# Side-chain replacements in a minibinder for a MaoC-like protein

The target, a bacterial MaoC-like domain-containing protein: MTSGRTFTEADIVNFAGLCGDYDPLYVDAEFAKQTVFGERIAPPMLVFTAGFGLWTRDGDLLRAKSPGAATEAGHLNDGSLFLAPVKIGDTIRCLFKVAEFRVSKSKPDRGVLTFAFQMLNQRDEVVQEGQTLMMRGAKT

The starting binder, 77 residues long: PTAAERYRRLYERYRRRLERRYAEVEASGGPDADRLGIRLLLQIHALEQLYMFVMNNFADNPDVIPGFDLRFVEQLN

Predicted complex (target, then binder):
Amino acid sequence: MTSGRTFTEADIVNFAGLCGDYDPLYVDAEFAKQTVFGERIAPPMLVFTAGFGLWTRDGDLLRAKSPGAATEAGHLNDGSLFLAPVKIGDTIRCLFKVAEFRVSKSKPDRGVLTFAFQMLNQRDEVVQEGQTLMMRGAKT
Amino acid sequence: PTAAERYRRLYERYRRRLERRYAEVEASGGPDADRLGIRLLLQIHALEQLYMFVMNNFADNPDVIPGFDLRFVEQLN
């Protein structure tokens, strides 16, 4: 379990500038009141990105002890299920674990490491869950 | 068509599919309609954010665009 990250209006403005998405659901409190969410929400991809930061930083020991850590060659792919909204003022923390390591059939000196994650709010509700895949060296 | 045009077409197709699914869930009025509707709306927003990020930052880099798989947003049924 990682430490928490509280979402602020500043996080939304910075993310909006990064991707160019200023949807009124994120930035217009009066508009957001009229939606099914009832208030502004954090953009779902901002939540993913913040959660990724939490488990990559706070999970350094798990990453260092995972297969092929000394030979990490890069990040390959990600996927996430979006299960509940995150609102301004909510705090997110992550659970993560090594789910799988598969050695490449064609290149047996390397493999793909899968980390599984869940992101939870301060009420212990799962707001996202998914996986991330990394290229790692393998002992033959 | 260019990689950017193919990406836009994929985005529009996936977005329309999610929007149709949202309309079906809303019309069904089933016991899970509110929960499924919220999750579908979150998926549509995530898809839009990924698309806008790619197009605003990498539209001129066709080799990079396929690396941003729009299927990142997994669907709930």
């Amino acid at each position: 379990m990682t430490s928490g990250r509280t979402f602020t209006e500043a996080d939304i403005v910075n993310f909006a500038g990064l991707c160019g998405d200023y949807d009124p659901l994120y930035v217009d409190a009066e508009f957001a009141k009229q939606t099914v969410f009832g208030e502004r929400i954090a953009p779902p991809m901002l939540v993913f990105t913040a959660g990724f930061g939490l488990w990559t930083r706070d999970g350094d020991l798990l990453r260092a002890k995972s297969p092929g850590a000394a030979t990490e060659a890069g990040h390959l792919n990600d996927g996430s299920l979006f299960l509940a909204p995150v609102k301004i003022g909510d705090t997110i923390r992550c659970l993560f674990k090594v789910a799988e390591f598969r050695v490449s059939k064609s290149k047996p000196d390397r493999g793909v490491l899968t980390f599984a994650f869940q992101m939870l709010n301060q009420r212990d509700e799962v707001v996202q869950e998914g996986q991330t895949l990394m290229m790692r060296g393998a002992k033959t | 068509p260019t990689a950017a045009e193919r990406y836009r077409r994929l985005y529009e197709r996936y977005r329309r599919r999610l929007e149709r699914r949202y309309a079906e869930v809303e019309a069904s009025g089933g016991p899970d309609a509110d929960r499924l509707g919220i999750r579908l709306l979150l998926q549509i927003h995530a898809l839009e954010q990924l698309y806008m990020f790619v197009m605003n930052n990498f539209a001129d880099n066709p080799d990079v665009i396929p690396g941003f798989d729009l299927r990142f947003v997994e669907q709930l049924n």

The binder's second helix lies across a hydrophobic target patch that includes F37, P44, M45 and F82, and passes the acidic D21 and D23. A binder loop follows the target strand from D78 to F82. All structures and binding outcomes here are computed, and none has been measured.

## Step 1: E48Q

Is E48Q a poorer binder than the starting design? No, it is predicted to be equivalent. Binder E48, on the helix, sits near the like charges of target D21 and D23. Glutamine removes that charge but hardly reaches them, and E48 stays.

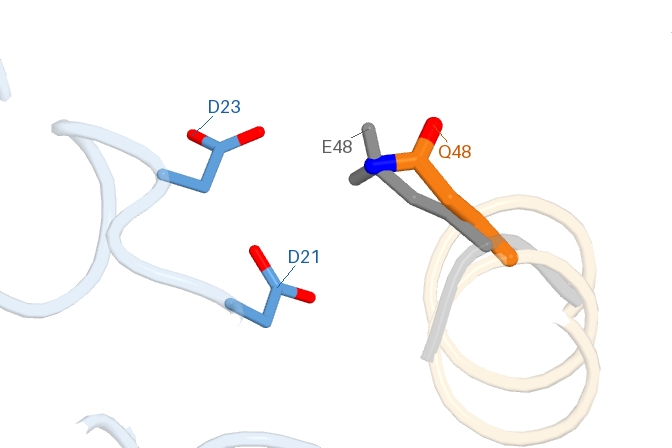
E48Q near target D21 and D23, with the old side chain gray, the new one orange and target residues blue. The close-ups each come from a single predicted structure, whose polar contacts are dashed; some don't hold up in repeat predictions, and the text doesn't count them.

## Step 2: L76Q

How does L76Q fare against the running best? About equally, by prediction. Binder L76, in the loop, rests against target L81, which glutamine only grazes. That hydrophobic contact seems dispensable, though L76 remains.

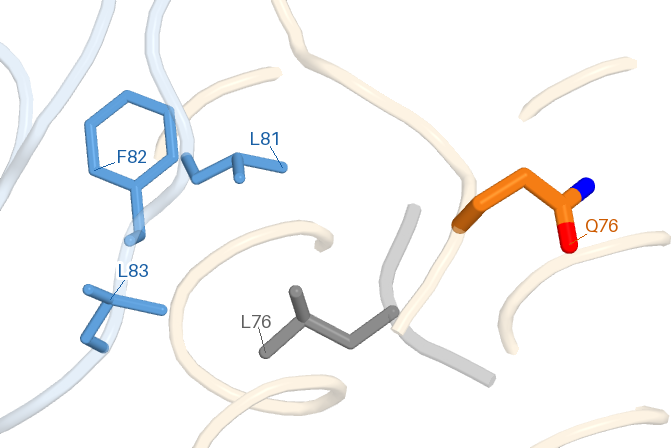
L76Q beside target L81, F82 and L83.

## Step 3: E48R

Does binding go down after E48R? No, predicted binding goes up, and this becomes the running best. Arginine forms salt bridges with target D21 and D23 where glutamate faced like charges. Since neutralizing the charge was not enough, engaging the aspartates probably supplies the gain.

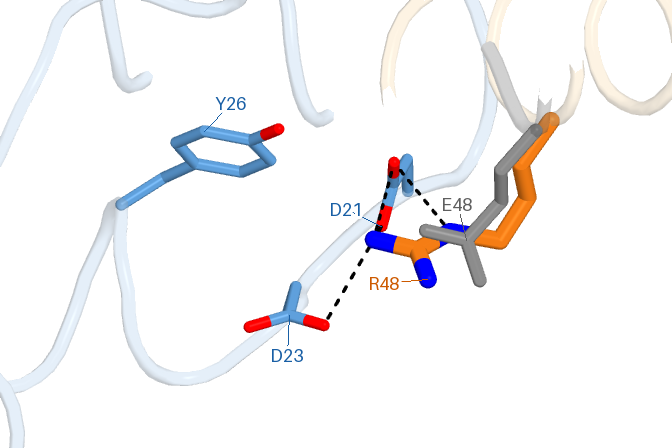
E48R with target D21, D23 and Y26.

## Step 4: N56R

Would you keep N56R or drop it? Either way, predicted binding doesn't shift, so the running best stands. Binder N56, farther along the helix, hydrogen-bonds to the backbone of target C19. Arginine bonds to the G17 backbone instead and leans on C19, apparently an even trade.

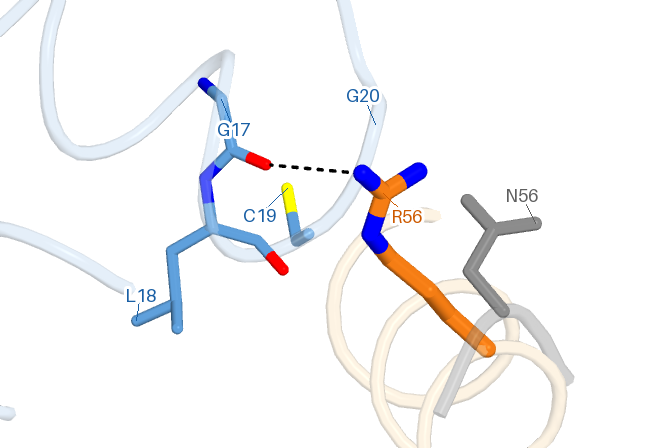
N56R beside target G17 through G20.

## Step 5: I38L

Is I38L a poorer binder than the running best? No, the prediction makes it equivalent. The helix side chain moves from target V36 to F37 and P85, exchanging one hydrophobic contact surface for another. I38 stays.

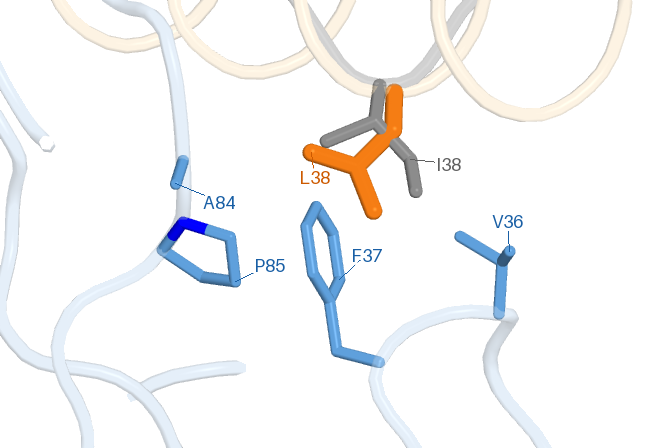
I38L among target V36, F37, A84 and P85.

## Step 6: F72M

How does F72M compare with the running best? It is expected to fare about equally and is not adopted. Binder F72, in the loop, nestles among target M45, F48, F82 and D78 through S80. Methionine lies along G79, S80 and L81 instead, so the ring appears replaceable by a flexible hydrophobic chain.

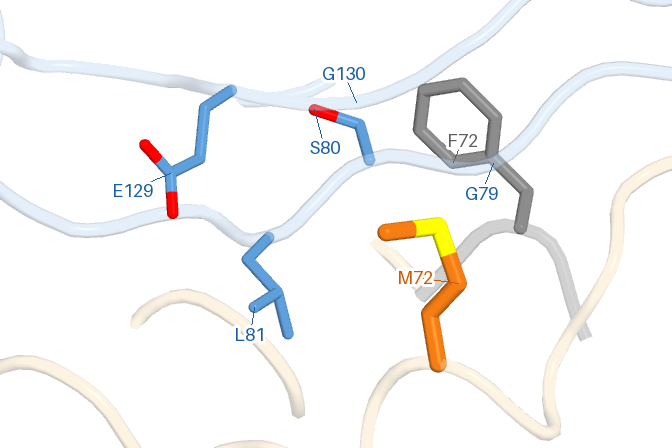
F72M near target G79, S80 and L81, with the old binder laid onto the new pose.

## Step 7: L50F and F72W

Does binding fall after L50F and F72W? Yes, predicted binding falls, and both are discarded. On the helix, F50 meets target M45, which leucine scarcely reached. W72 leaves target M45, F48 and F82 for a spot spanning G79 to L81, G130 and Q131. The larger rings may disturb the fit, but neither is tested alone.

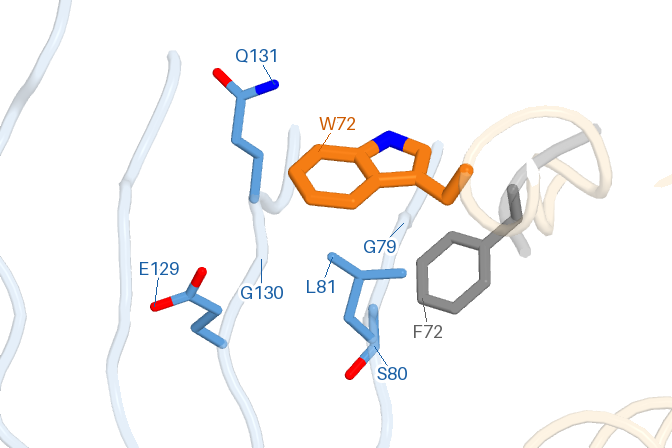
F72W near target G79 through L81 and E129 through Q131, with the old binder laid onto the new pose.

## Step 8: R39A

Would you keep R39A or drop it? Either way, computed binding holds, and R39 stays. Alanine loses this helix arginine's hydrogen bond to the target L83 backbone but still touches L83. Binder Q43 gains a bond to the target F82 backbone, which may compensate.

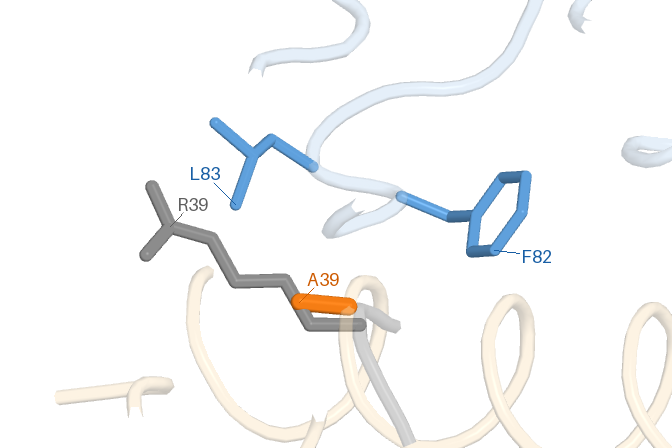
R39A beside target F82 and L83.

## Step 9: Q49N

Is Q49N a poorer binder than the running best? No, it is predicted to be better and is carried forward. In mid-helix, asparagine preserves glutamine's hydrogen bonds to target D21, Y26 and the M45 backbone, while touching less of the surroundings. Binder A46 now meets target P44, and binder R48 settles against target D21. The shorter side chain may let the helix sit more snugly.

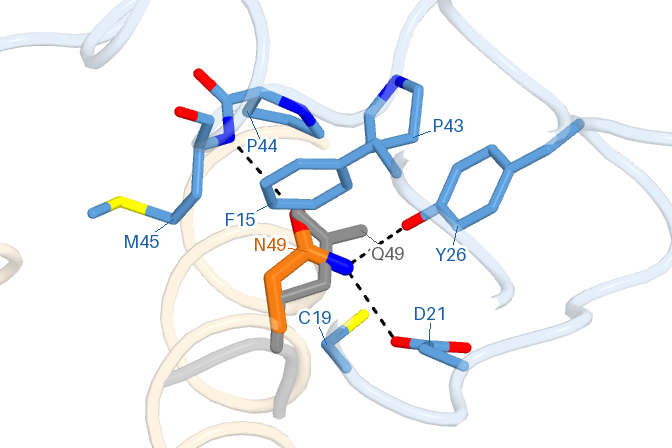
Q49N among target F15, C19, D21, Y26 and P43 through M45.

## Step 10: Q43S and N56R

How do Q43S and N56R fare together? Better, by prediction, and both join the running best. On the helix, S43 only skims target F82, as glutamine did. R56 swaps the bond to the target C19 backbone for one to G17, and lies against C19 and G20.

In the loop, binder E74 gains contact with target G79, while binder Q75 meets target L81 and bonds to the F82 backbone. N56R alone made no difference on an earlier design, so serine may be making room for the loop, but Q43S is never isolated.

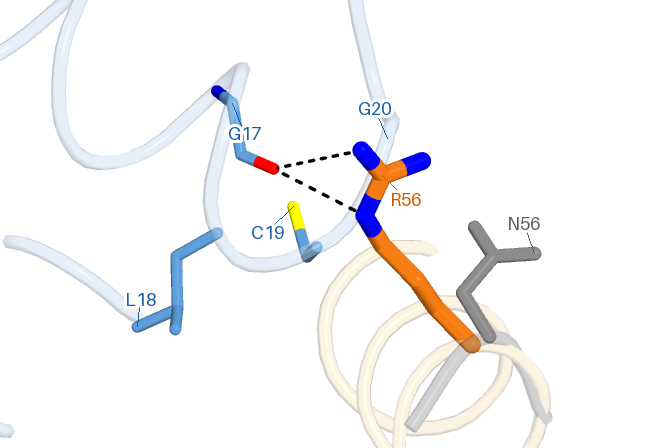
N56R with target G17 through G20.

## Step 11: A46L and Q75Y

Does binding decline after A46L and Q75Y? Yes, it is predicted to decline, and neither is kept. On the helix, L46 touches the same target P44, M45 and F82 as alanine. Y75 holds on to target L81 but loses the F82 backbone bond. Binder L42 and F72 also lose some contact, suggesting crowding, though either replacement could be responsible.

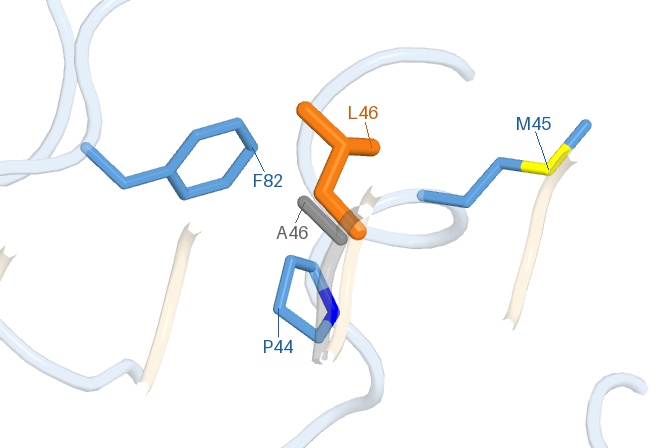
A46L against target P44, M45 and F82.

## Step 12: F72D

Would you keep F72D or drop it? Drop it, because predicted binding suffers badly. Aspartate gives up the ring's contacts with target M45, F48 and F82, and the backbone bond to S80 disappears. Binder V73 and E74 lose contacts too. Unlike methionine, a short, charged side chain is probably unsuited to this hydrophobic spot beside acidic target D78.

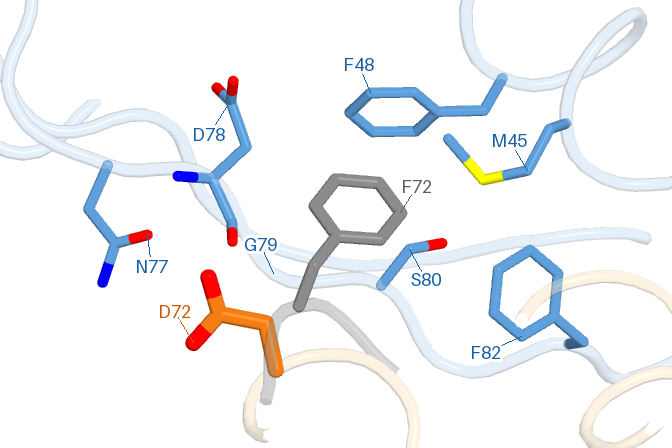
F72D near target M45, F48, N77 through S80 and F82.

## Step 13: R39A and Q75E

Is the R39A and Q75E variant a poorer binder than the running best? Yes, it is predicted to be poorer and is set aside. Binder positions 39 and 75 lose their bonds to the backbone of target L83 and F82, respectively, and keep only faint contact. R39A was tolerated earlier, so the cost may lie in the combination or the changed background.

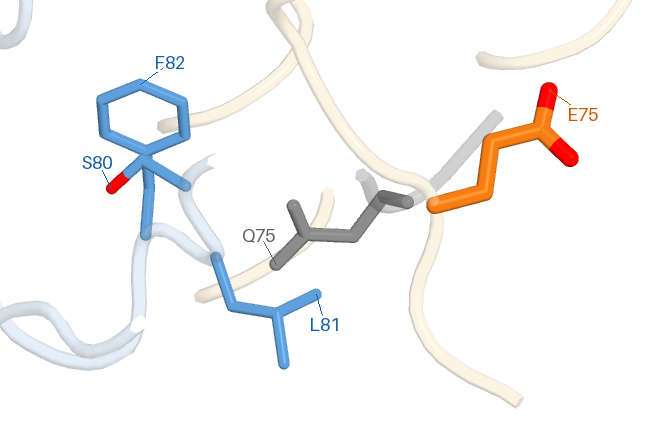
Q75E beside target S80, L81 and F82.

## Step 14: L42F and A46H

How do L42F and A46H fare against the running best? Far worse, by prediction, so both are dropped. Binder L42 normally fits among target F37, P44, F82, A84 and P85, with binder A46 one helical turn away. The variant cannot be placed reliably, so its contacts are unknown. Adjacent rings may overfill this patch.

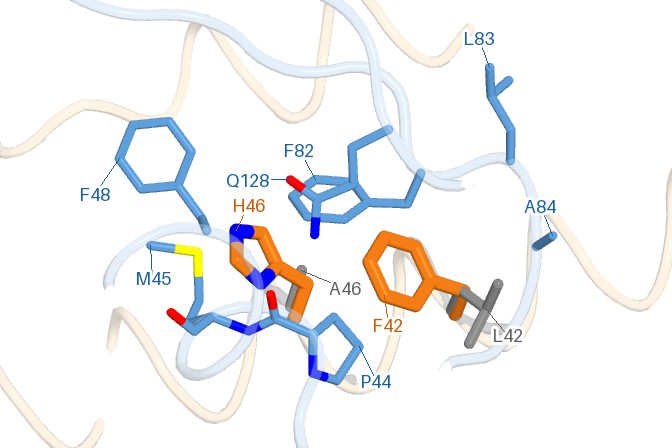
L42F and A46H near target P44, M45 and F82 through A84, with the variant laid onto the earlier design's pose.

## Step 15: A46Q and M52L

Does binding go down after A46Q and M52L? Yes, computed binding goes down, and the running best stands. Q46 retains alanine's neighbors and adds a hydrogen bond to the target M45 backbone. On the same helix, L52 touches target D21 as methionine did. Binder F72 loses target M45, as it did alongside A46L. Bulk at 46 is a plausible cause, though M52L cannot be excluded.

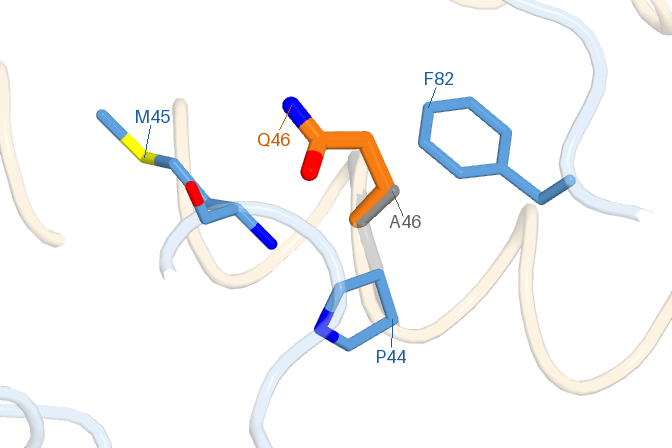
A46Q with target P44, M45 and F82.

## Step 16: R56Y and Q75E

Would you keep R56Y and Q75E or drop them? Either way, predicted binding stays level, and neither is adopted. Y56 trades the bond to the target G17 backbone for contact with L18 and C19. Binder E75 and R39 lack the backbone bonds that were also lost in step 13, so those losses alone do not explain that decline.

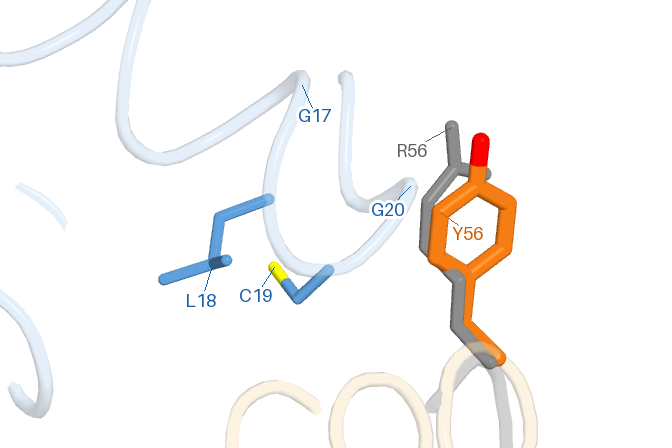
R56Y beside target G17 through G20.

## Step 17: R48Q

Is R48Q a poorer binder than the running best? No, it is modelled as equivalent, and R48 stays. Glutamine replaces the salt bridges to target D21 and D23 with hydrogen bonds, which it did not make in step 1. In this background, engaging the aspartates seems not to require a positive charge.

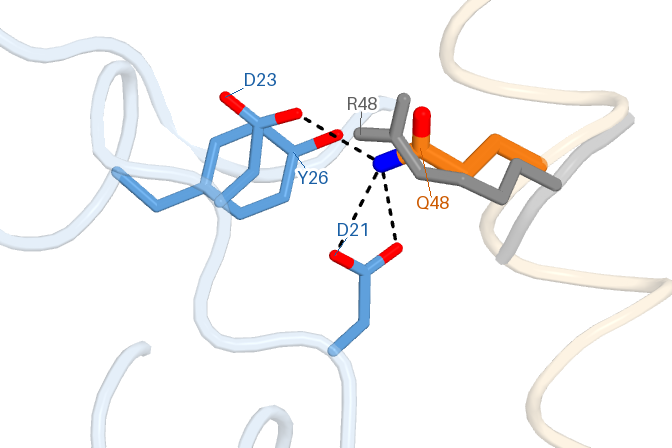
R48Q with target D21, D23 and Y26.

## Step 18: A46G

How does A46G fare against the running best? About equally, by prediction, so A46 remains. Glycine nearly loses touch with target P44, M45 and F82, suggesting that alanine's methyl group contributes little.

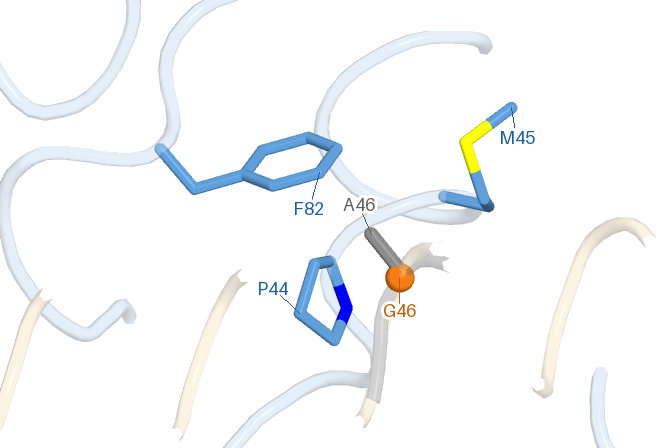
A46G near target P44, M45 and F82.

## The resulting design

The best design overall comes from step 10 and carries Q43S, E48R, Q49N and N56R. Its interface is confidently modelled, and it is predicted to bind far better than the start.

Its sequence: PTAAERYRRLYERYRRRLERRYAEVEASGGPDADRLGIRLLLSIHALRNLYMFVMRNFADNPDVIPGFDLRFVEQLN

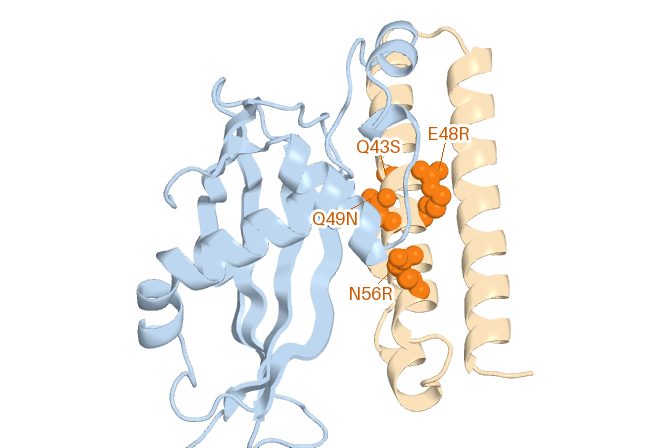
The whole final complex, with the target pale blue, the binder pale orange and the changed side chains as orange spheres.

## What this target wants

The predictions favor a helix that engages the target's polar patch. Binder position 48 suits a hydrogen-bond donor that reaches target D21 and D23, with arginine preferred over glutamate. Position 49 favors asparagine, bonding to target D21, Y26 and the M45 backbone. Binder H45 also bonds to target Y26, but is never varied.

At the hydrophobic patch, the predictions favor retaining leucine at binder 42 and a small residue at 46. The loop needs a hydrophobic anchor at 72, where phenylalanine and methionine both serve. Serine at 43 with arginine at 56 is favored as a pair, while 38, 39 and 76 tolerate the single replacements tried.

The clearest thing to avoid is aspartate at 72. Larger side chains at 42, 46, 50 and 72 also accompany weaker predicted binding, although that evidence comes only from paired replacements.